# Side-Chain Swaps in an Antibody Against the Cyclin-Dependent Kinases Regulatory Subunit

Our target was the cyclin-dependent kinases regulatory subunit, a small protein that associates with the kinases driving the cell cycle. The site in question was a patch of beta strands and neighbouring loops, and our binder was an antibody Fv.

The target sequence: MAHKQIYYSDKYCDENYEYRHVMLPRELSKQVPKTHLMTEEEWRRLGVQQSLGWVHYMIHEPEPHILLFRRPLPKGQQK

The starting heavy and light chains: VH: QVQLVQSGAEVKKPGASVKVSCKAFGYTFTDYFMHWVRQAPGQGLEWVGWIFPRINVTNYAQKFQGRVTMTRDTSISTAYMELSRLRSDDTAVYYCARSGLSSRALYIWGQGTMVTVSS VL: DIQMTQSPSSVSASVGDRVTIACRASESVQTALNWYQQRPGKAPQLLIYAADSLQSGVPSRFSGSGSGTDFTLTINSLQPEDFATYYCQQGFTLRWTFGGGTKLEIK

Backbone model:
Amino acid sequence: MAHKQIYYSDKYCDENYEYRHVMLPRELSKQVPKTHLMTEEEWRRLGVQQSLGWVHYMIHEPEPHILLFRRPLPKGQQK
Amino acid sequence: QVQLVQSGAEVKKPGASVKVSCKAFGYTFTDYFMHWVRQAPGQGLEWVGWIFPRINVTNYAQKFQGRVTMTRDTSISTAYMELSRLRSDDTAVYYCARSGLSSRALYIWGQGTMVTVSS
Amino acid sequence: DIQMTQSPSSVSASVGDRVTIACRASESVQTALNWYQQRPGKAPQLLIYAADSLQSGVPSRFSGSGSGTDFTLTINSLQPEDFATYYCQQGFTLRWTFGGGTKLEIK
Repeated sequence: MAHKQIYYSDKYCDENYEYRHVMLPRELSKQVPKTHLMTEEEWRRLGVQQSLGWVHYMIHEPEPHILLFRRPLPKGQQK
Repeated sequence: QVQLVQSGAEVKKPGASVKVSCKAFGYTFTDYFMHWVRQAPGQGLEWVGWIFPRINVTNYAQKFQGRVTMTRDTSISTAYMELSRLRSDDTAVYYCARSGLSSRALYIWGQGTMVTVSS
Repeated sequence: DIQMTQSPSSVSASVGDRVTIACRASESVQTALNWYQQRPGKAPQLLIYAADSLQSGVPSRFSGSGSGTDFTLTINSLQPEDFATYYCQQGFTLRWTFGGGTKLEIK
């Protein structure tokens, strides 16, 4: 019996955004819409648990079970 | 047919900069992370950083922060690594290598570029 | 950053021997541990990913095991072409790290 956990990457940043990728178990990936990026309600329904403000900003075509998220950094923060 | 082809060997003096290129063939360049890994003569592998070419986001090893810049040109499927303020202990072979996100491993490696820093 | 310690740093063995190489992480990397082979003068090549998964084209005499902090690479029935240096690497964090390497010499 395969036990699947959702994996949450560490955050990475550019000048304006912080980013994270989230890996879904294969079975949950079948529920990822192919026609649109998910709303917060949609990805929370899949079991993704993270703070407010994260936006599903693109589909990772080679591995669509990996969800790509970003949210704005507070005011010009840089690493 | 997936391959990474790197620019040729470089000889530099201390204090200079070097820019190594890595051209990708046989896959969608913007869909994968590109890493740089170096190896000093007779030494082990040392991770330098990665770039995600689609969105131009980078992440560097702390040791190289402030001296390394990773860039790319998506129109020619090429990644670059520039290392500034070179010193003799930067002498190494510099590899580019591609990863996906799921396995977090380096599946495809370039042939390596020797950078020699000597006075 | 997560430190990766390999042991031994070198090993001599005969063709046909079973060789085991250890890799220890300073904190849990779950199963995000990979093994590479590097022959002299060549770029590294991936052998094992996700702790125990064999990369395509890698002979079945290679195997990996472990999770968390302690990992092993095993070569069953060592062959002459296995003379190389082996590296572990964690990909759990976004700042990847390699072990110091294990040089395998064939007697």

Residues were numbered sequentially along each chain, without an antibody numbering scheme. On the target, the strands supplied Tyr19, His21, Met23, Ile66 and Leu68. Around them, the loops offered Tyr7, Tyr12, Met58 and Pro62, along with acidic residues such as Asp10, Asp14 and Glu63.

Every structure and outcome here was computed, and none was measured. Each variant was compared with the baseline, meaning the best design up to that point.

## 1. Heavy I55A

With heavy I55A, recognition of the target was predicted to deteriorate. Heavy Ile55, in CDR-H2, had rested against target Tyr19 and Tyr57. The alanine variant could not be placed reliably, so its contacts were unknown, but a methyl group was probably too short to reach those rings. The starting design remained our baseline.

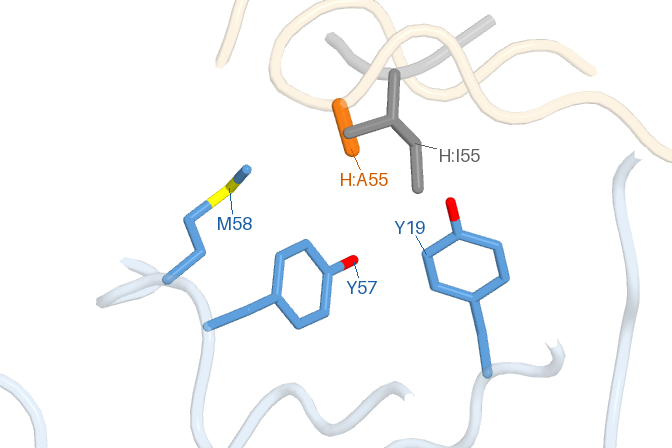
Heavy I55A is shown with target Tyr19, Tyr57 and Met58, with the old side chain gray, the new one orange and the target's residues blue. Here and below, any dashes link polar atoms that lie close in one sampled model; only those that persist from model to model count as bonds in the text.

## 2. Heavy D31G

When the binder carried heavy D31G, its predicted affinity held about steady. Heavy Asp31, in CDR-H1, had leaned on target Pro62, whereas glycine only grazed that proline and target His60. Losing the whole side chain changed little, which suggested that this contact contributed little. We stayed with aspartate.

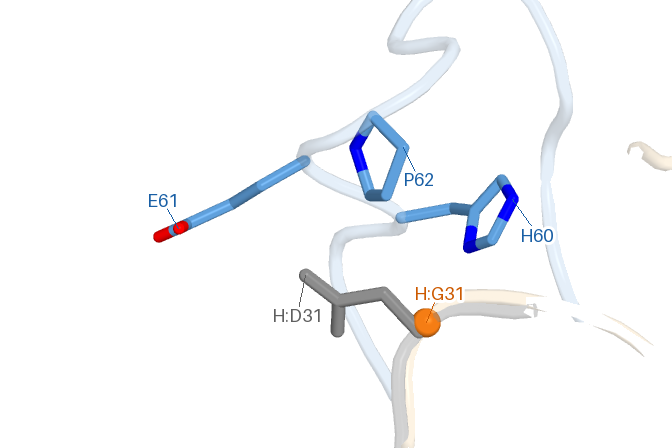
Heavy D31G is shown with target His60, Glu61 and Pro62.

## 3. Heavy V57Y

As a variant of the baseline, heavy V57Y was modelled as a far weaker binder. Heavy Val57, in CDR-H2, had nestled against target Tyr12 and Tyr19, and with tyrosine in its place no dependable binding arrangement emerged. A space suited to a small branched side chain plausibly had no room for another ring. The swap was dropped.

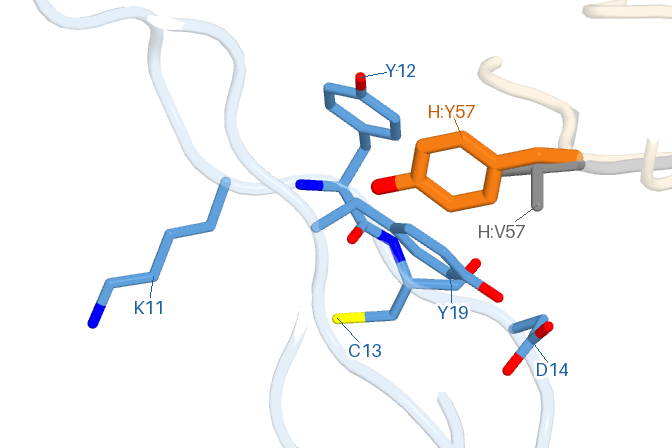
Heavy V57Y is laid onto the earlier design's pose, beside target Lys11, Tyr12, Cys13, Asp14 and Tyr19.

## 4. Light A32F

Once the binder acquired light A32F, the complex was predicted to be more stable. Light Ala32, in CDR-L1, had made no lasting contact with the target. Phenylalanine reached target Tyr7 and Met23, and elsewhere heavy Phe33 came to lie against target His21.

An aromatic ring pairs well with both tyrosine and methionine, so the gain probably came from covering surface that alanine had left open. This variant became the baseline.

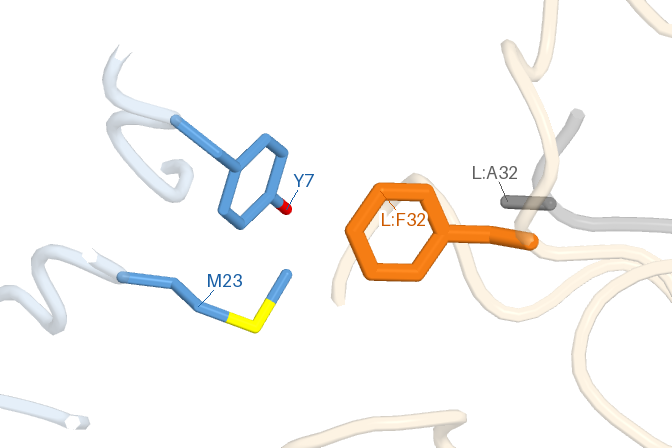
Light A32F is shown with target Tyr7 and Met23.

## 5. Heavy I55Y

With heavy I55Y, modelled recognition deteriorated sharply. In this baseline, heavy Ile55 lay against target Tyr19, while the tyrosine variant gave no trustworthy structure of the complex. Since alanine had also done poorly here, the position seemed to need a nonpolar side chain of intermediate size. Isoleucine stayed.

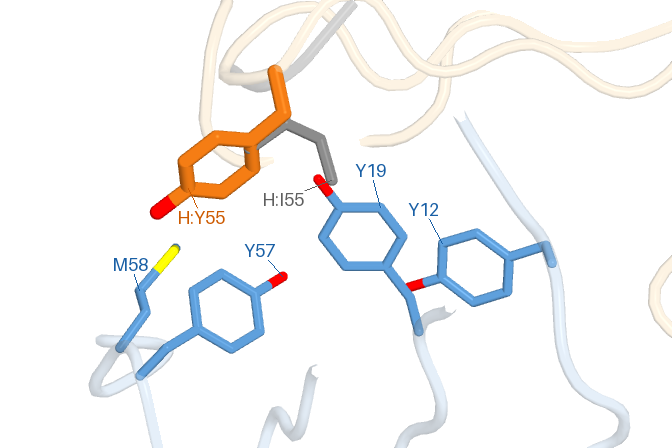
Heavy I55Y is shown with target Tyr12, Tyr19, Tyr57 and Met58.

## 6. Light L94D

When the binder carried light L94D, its predicted affinity fell steeply. Light Leu94, in CDR-L3, had packed against target Asp10 and Tyr12. Aspartate still touched Asp10 and formed a backbone hydrogen bond to it, but it lost Tyr12 and brought two negative charges close together. Heavy Phe33 also left target His21.

Repulsion and lost packing probably outweighed the new bond, and the swap was not kept.

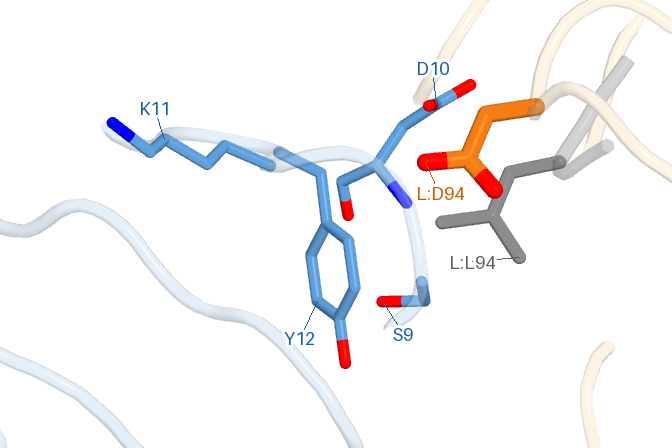
Light L94D is shown with target Ser9, Asp10, Lys11 and Tyr12.

## 7. Heavy F33L

The heavy F33L variant was computed to be a stronger binder than the baseline. Heavy Phe33, in CDR-H1, had touched target His21, yet leucine held no consistent contact at all. Elsewhere, heavy Ser102 gained a hydrogen bond to target His65, and light Leu94 lost touch with target Asp10.

The smaller side chain may have let nearby loops settle, although the contacts did not clearly explain the gain. Leucine joined light Phe32 in the new baseline.

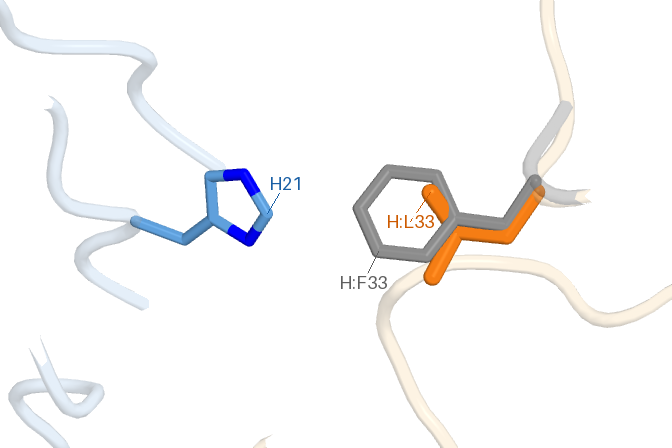
Heavy F33L is shown with target His21.

## 8. Heavy Y32H and heavy R54H

Once the binder acquired heavy Y32H and heavy R54H, the modelled complex was less stable. Heavy Tyr32, in CDR-H1, had rested on target Pro62, which histidine only brushed. In CDR-H2, heavy His54 preserved the arginine's contact with target Met58.

New contacts from heavy Ser102 and light Leu94 did not make up the difference. Thinner packing against the proline was one possible cause, but neither swap was tested alone. Both were set aside.

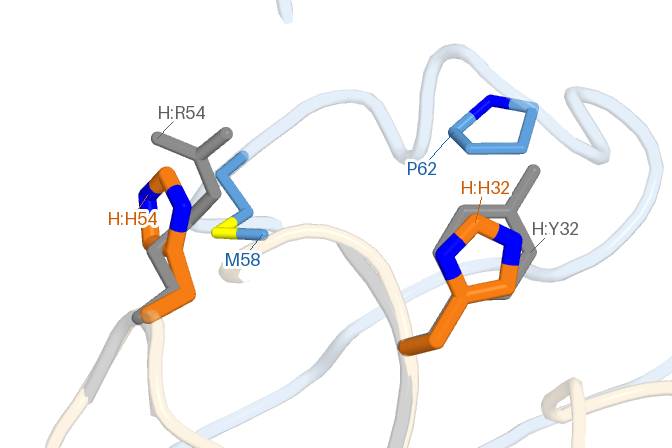
Heavy R54H and heavy Y32H are shown with target Met58 and Pro62.

## 9. Heavy D31E and heavy V57A

With heavy D31E and heavy V57A together, recognition was predicted to deteriorate greatly. Heavy Glu31 met target Pro62 as aspartate had. Heavy Val57 had spanned target Tyr12, Asp14 and Tyr19, but alanine reached only Tyr12. Meanwhile, light Leu94 gained packing and a backbone hydrogen bond with target Asp10.

Because heavy position 31 had tolerated glycine, losing the valine was the likelier cause, though the pair could not prove it. Neither swap was retained.

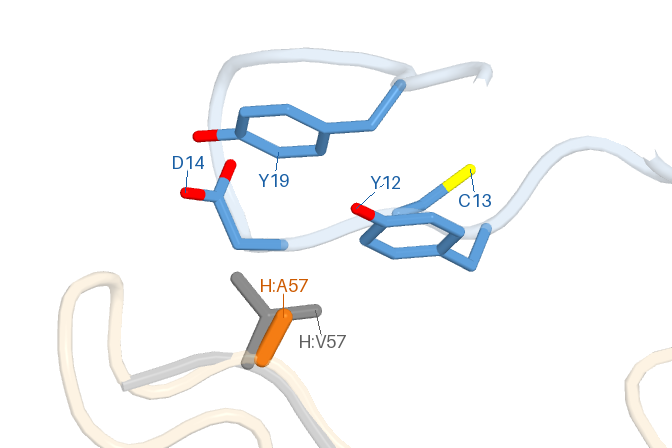
Heavy V57A is shown with target Tyr12, Cys13, Asp14 and Tyr19.

## 10. Heavy R104K

When the binder carried heavy R104K, its computed affinity fell. Heavy Arg104, in CDR-H3, had both packed against and hydrogen-bonded to target Tyr7. Lysine kept the charge and the packing, but lost the bond.

Heavy Tyr32 also parted from target Pro62, and heavy Phe52 from target Met58 and Leu68, while heavy Ser102 and light Leu94 gained contacts. The cost may therefore have come from this wider shift. Our baseline was unchanged.

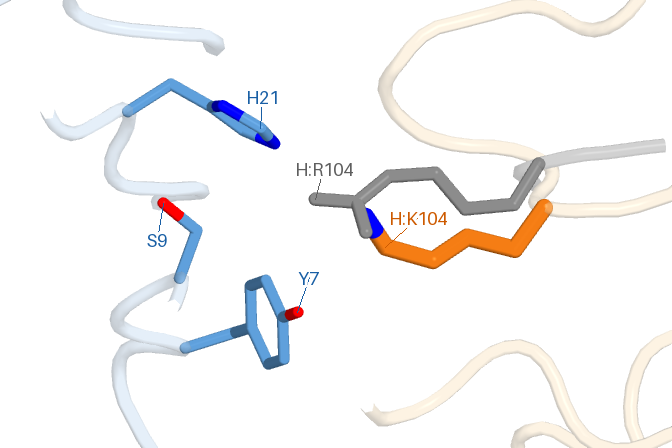
Heavy R104K is shown with target Tyr7, Ser9 and His21.

## 11. Heavy F52I

As a variant of the baseline, heavy F52I was predicted to be a much weaker binder. Heavy Phe52, in CDR-H2, had lain against target Met58 and Leu68, whereas isoleucine met target Tyr12. Heavy Ser102 also traded a hydrogen bond to target His65 for one to target Glu63.

Both side chains at heavy position 52 were hydrophobic, so the ring's reach or flat shape probably mattered. We kept phenylalanine.

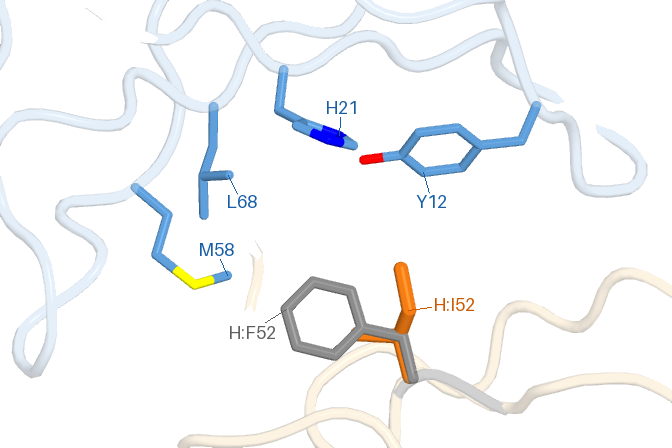
Heavy F52I is shown with target Tyr12, His21, Met58 and Leu68.

## 12. Light L94H

Once the binder acquired light L94H, the complex was expected to be about as stable as before. Light Leu94 had touched target Ser9 and Tyr12. Histidine kept both, reached target Asp10 and His21, and formed hydrogen bonds with Ser9 and Asp10. Heavy Leu101 and Ser102 gained contacts too.

However, heavy Arg104 let go of target Tyr7, and heavy Tyr32 of target Pro62. Gains and losses apparently cancelled, and leucine stayed.

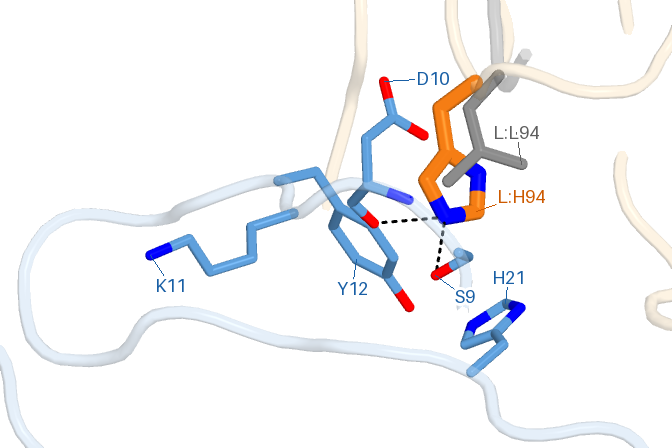
Light L94H is shown with target Ser9, Asp10, Lys11, Tyr12 and His21.

## 13. Light F92L and light L94E

With light F92L and light L94E, both in CDR-L3, predicted recognition deteriorated. Light Leu92 preserved the phenylalanine's packing and backbone hydrogen bond with target Tyr7. Light Glu94 kept target Ser9, hydrogen-bonded to Tyr7 and engaged target Asp10, but gave up target Tyr12. Several heavy-chain contacts shifted as well.

An acid near target Asp10 had again accompanied a loss, although either swap could have contributed. Neither was carried forward.

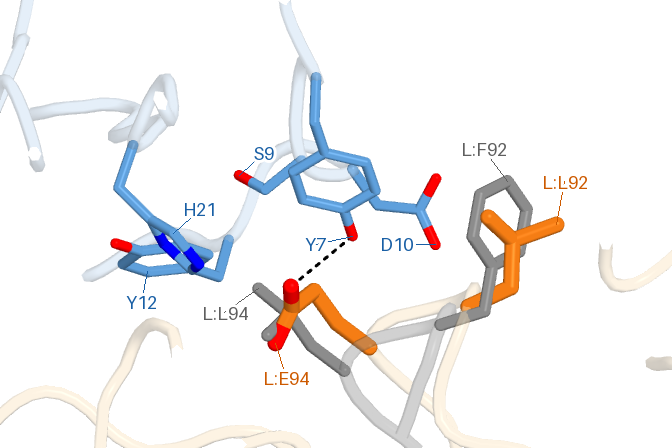
Light L94E and light F92L are shown with target Tyr7, Ser9, Asp10, Tyr12 and His21.

## 14. Heavy F52Y and heavy L101S

When the binder carried heavy F52Y and heavy L101S, its modelled affinity fell a long way. Heavy Phe52 had covered target Met58 and Leu68. Heavy Leu101, in CDR-H3, had sat among target His21, His60 and Ile66, with a backbone hydrogen bond to target Glu63.

The variant's placement was too uncertain to interpret. Both swaps added polarity where nonpolar side chains had packed, so either might have been responsible. The baseline stood.

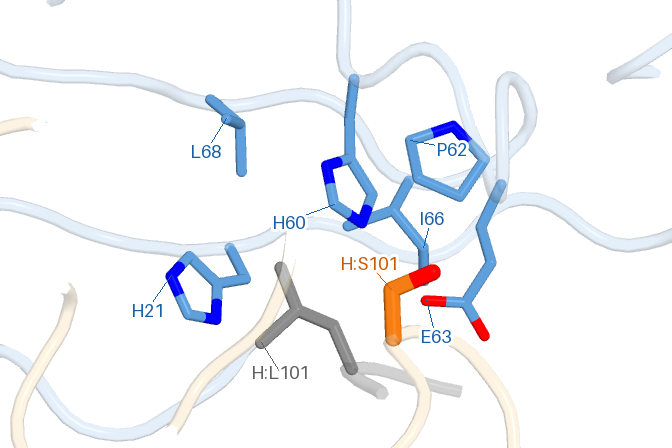
Heavy L101S is laid onto the earlier design's pose, beside target His21, His60, Pro62, Glu63, Ile66 and Leu68.

## 15. Heavy R104I and light W96L

The variant combining heavy R104I and light W96L was predicted to be a stronger binder. Heavy Ile104 gave up the arginine's hydrogen bond and packing with target Tyr7 and found no regular partner. At light position 96, in CDR-L3, neither tryptophan nor leucine consistently touched the target. Light Leu94 gained target His21, while heavy Phe52 lost target Met58.

These contacts did not account for the improvement. Smaller side chains perhaps let the loops fit better, but neither swap could be credited alone. Both entered the baseline.

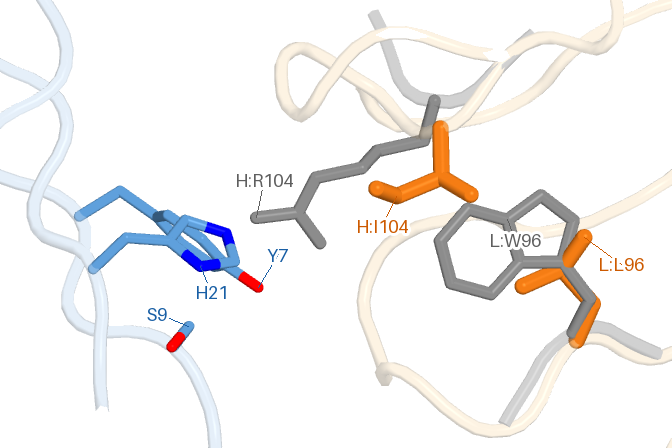
Heavy R104I and light W96L are shown with target Tyr7, Ser9 and His21.

## 16. Heavy W50I

Once the binder acquired heavy W50I, the computed complex was less stable. Heavy Trp50, in CDR-H2, had pressed against target Tyr12, and isoleucine made no sustained contact. Heavy Phe52 picked up that tyrosine, but apparently could not replace the broad indole ring. Tryptophan was retained.

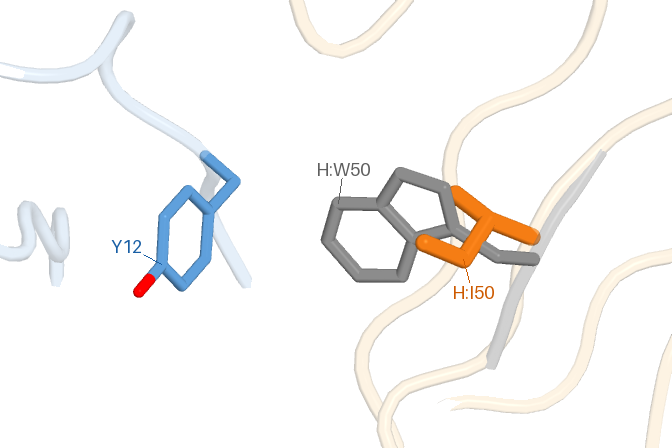
Heavy W50I is shown with target Tyr12.

## 17. Heavy V57L and light F92Q

With heavy V57L and light F92Q, recognition was predicted to deteriorate severely. Heavy Leu57 kept the valine's contacts with target Tyr12, Asp14 and Tyr19, and added target Cys13. Light Gln92 kept the backbone hydrogen bond to target Tyr7 but lost the phenylalanine's packing against it.

Crowding by leucine, loss of the ring, or both could have explained the result. Neither swap was adopted.

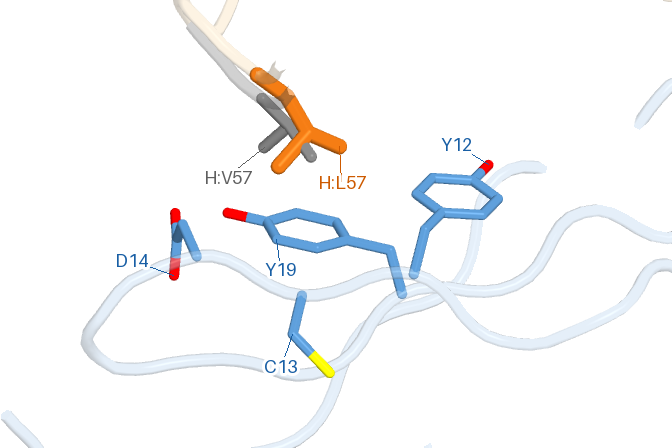
Heavy V57L is shown with target Tyr12, Cys13, Asp14 and Tyr19.

## The design and the target's preferences

The best design overall carried light A32F, heavy F33L, heavy R104I and light W96L. It was predicted to bind far better than the start, and its interface was modelled with confidence.

Its sequence: VH: QVQLVQSGAEVKKPGASVKVSCKAFGYTFTDYLMHWVRQAPGQGLEWVGWIFPRINVTNYAQKFQGRVTMTRDTSISTAYMELSRLRSDDTAVYYCARSGLSSIALYIWGQGTMVTVSS VL: DIQMTQSPSSVSASVGDRVTIACRASESVQTFLNWYQQRPGKAPQLLIYAADSLQSGVPSRFSGSGSGTDFTLTINSLQPEDFATYYCQQGFTLRLTFGGGTKLEIK

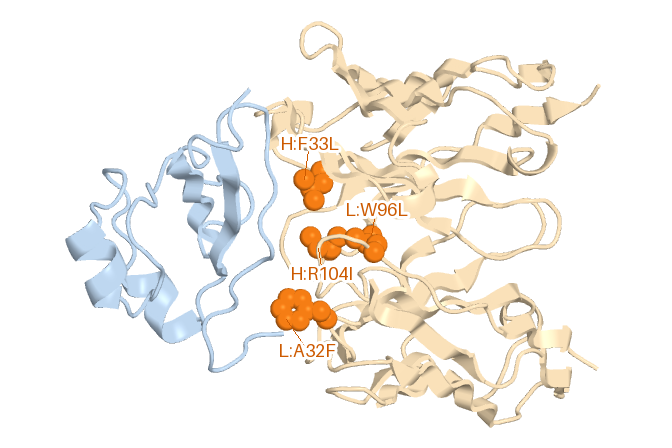
The whole final complex is shown with the target pale blue, the binder pale orange and the side chains that differ from the start as orange spheres.

So what did this target want? The predictions favored closely fitted nonpolar side chains. Around target Tyr12 and Tyr19, that meant tryptophan at heavy 50, isoleucine at heavy 55 and a compact valine at heavy 57. Phenylalanine was preferred at heavy 52, although its direct contacts did not persist in the final model.

Around target Tyr7 and Met23, the predictions favored an aromatic ring at light 32, while light 94 accepted leucine or histidine. Light Phe92 on target Tyr7, heavy Tyr32 on target Pro62, and heavy Leu101 among target His21, His60 and Ile66 also carried the interface, though each was changed only in a pair. The backbones of heavy Leu101 and Ser102 held target Glu63.

Away from direct contact, the predictions favored leucine at heavy 33, and isoleucine at heavy 104 together with leucine at light 96. They argued against acids near target Asp10, and against tyrosine or alanine at heavy 55 and 57, with alanine at 57 seen only in a pair. They also warned against choosing a side chain simply for the hydrogen bonds it added, since shape and fit appeared to count for more.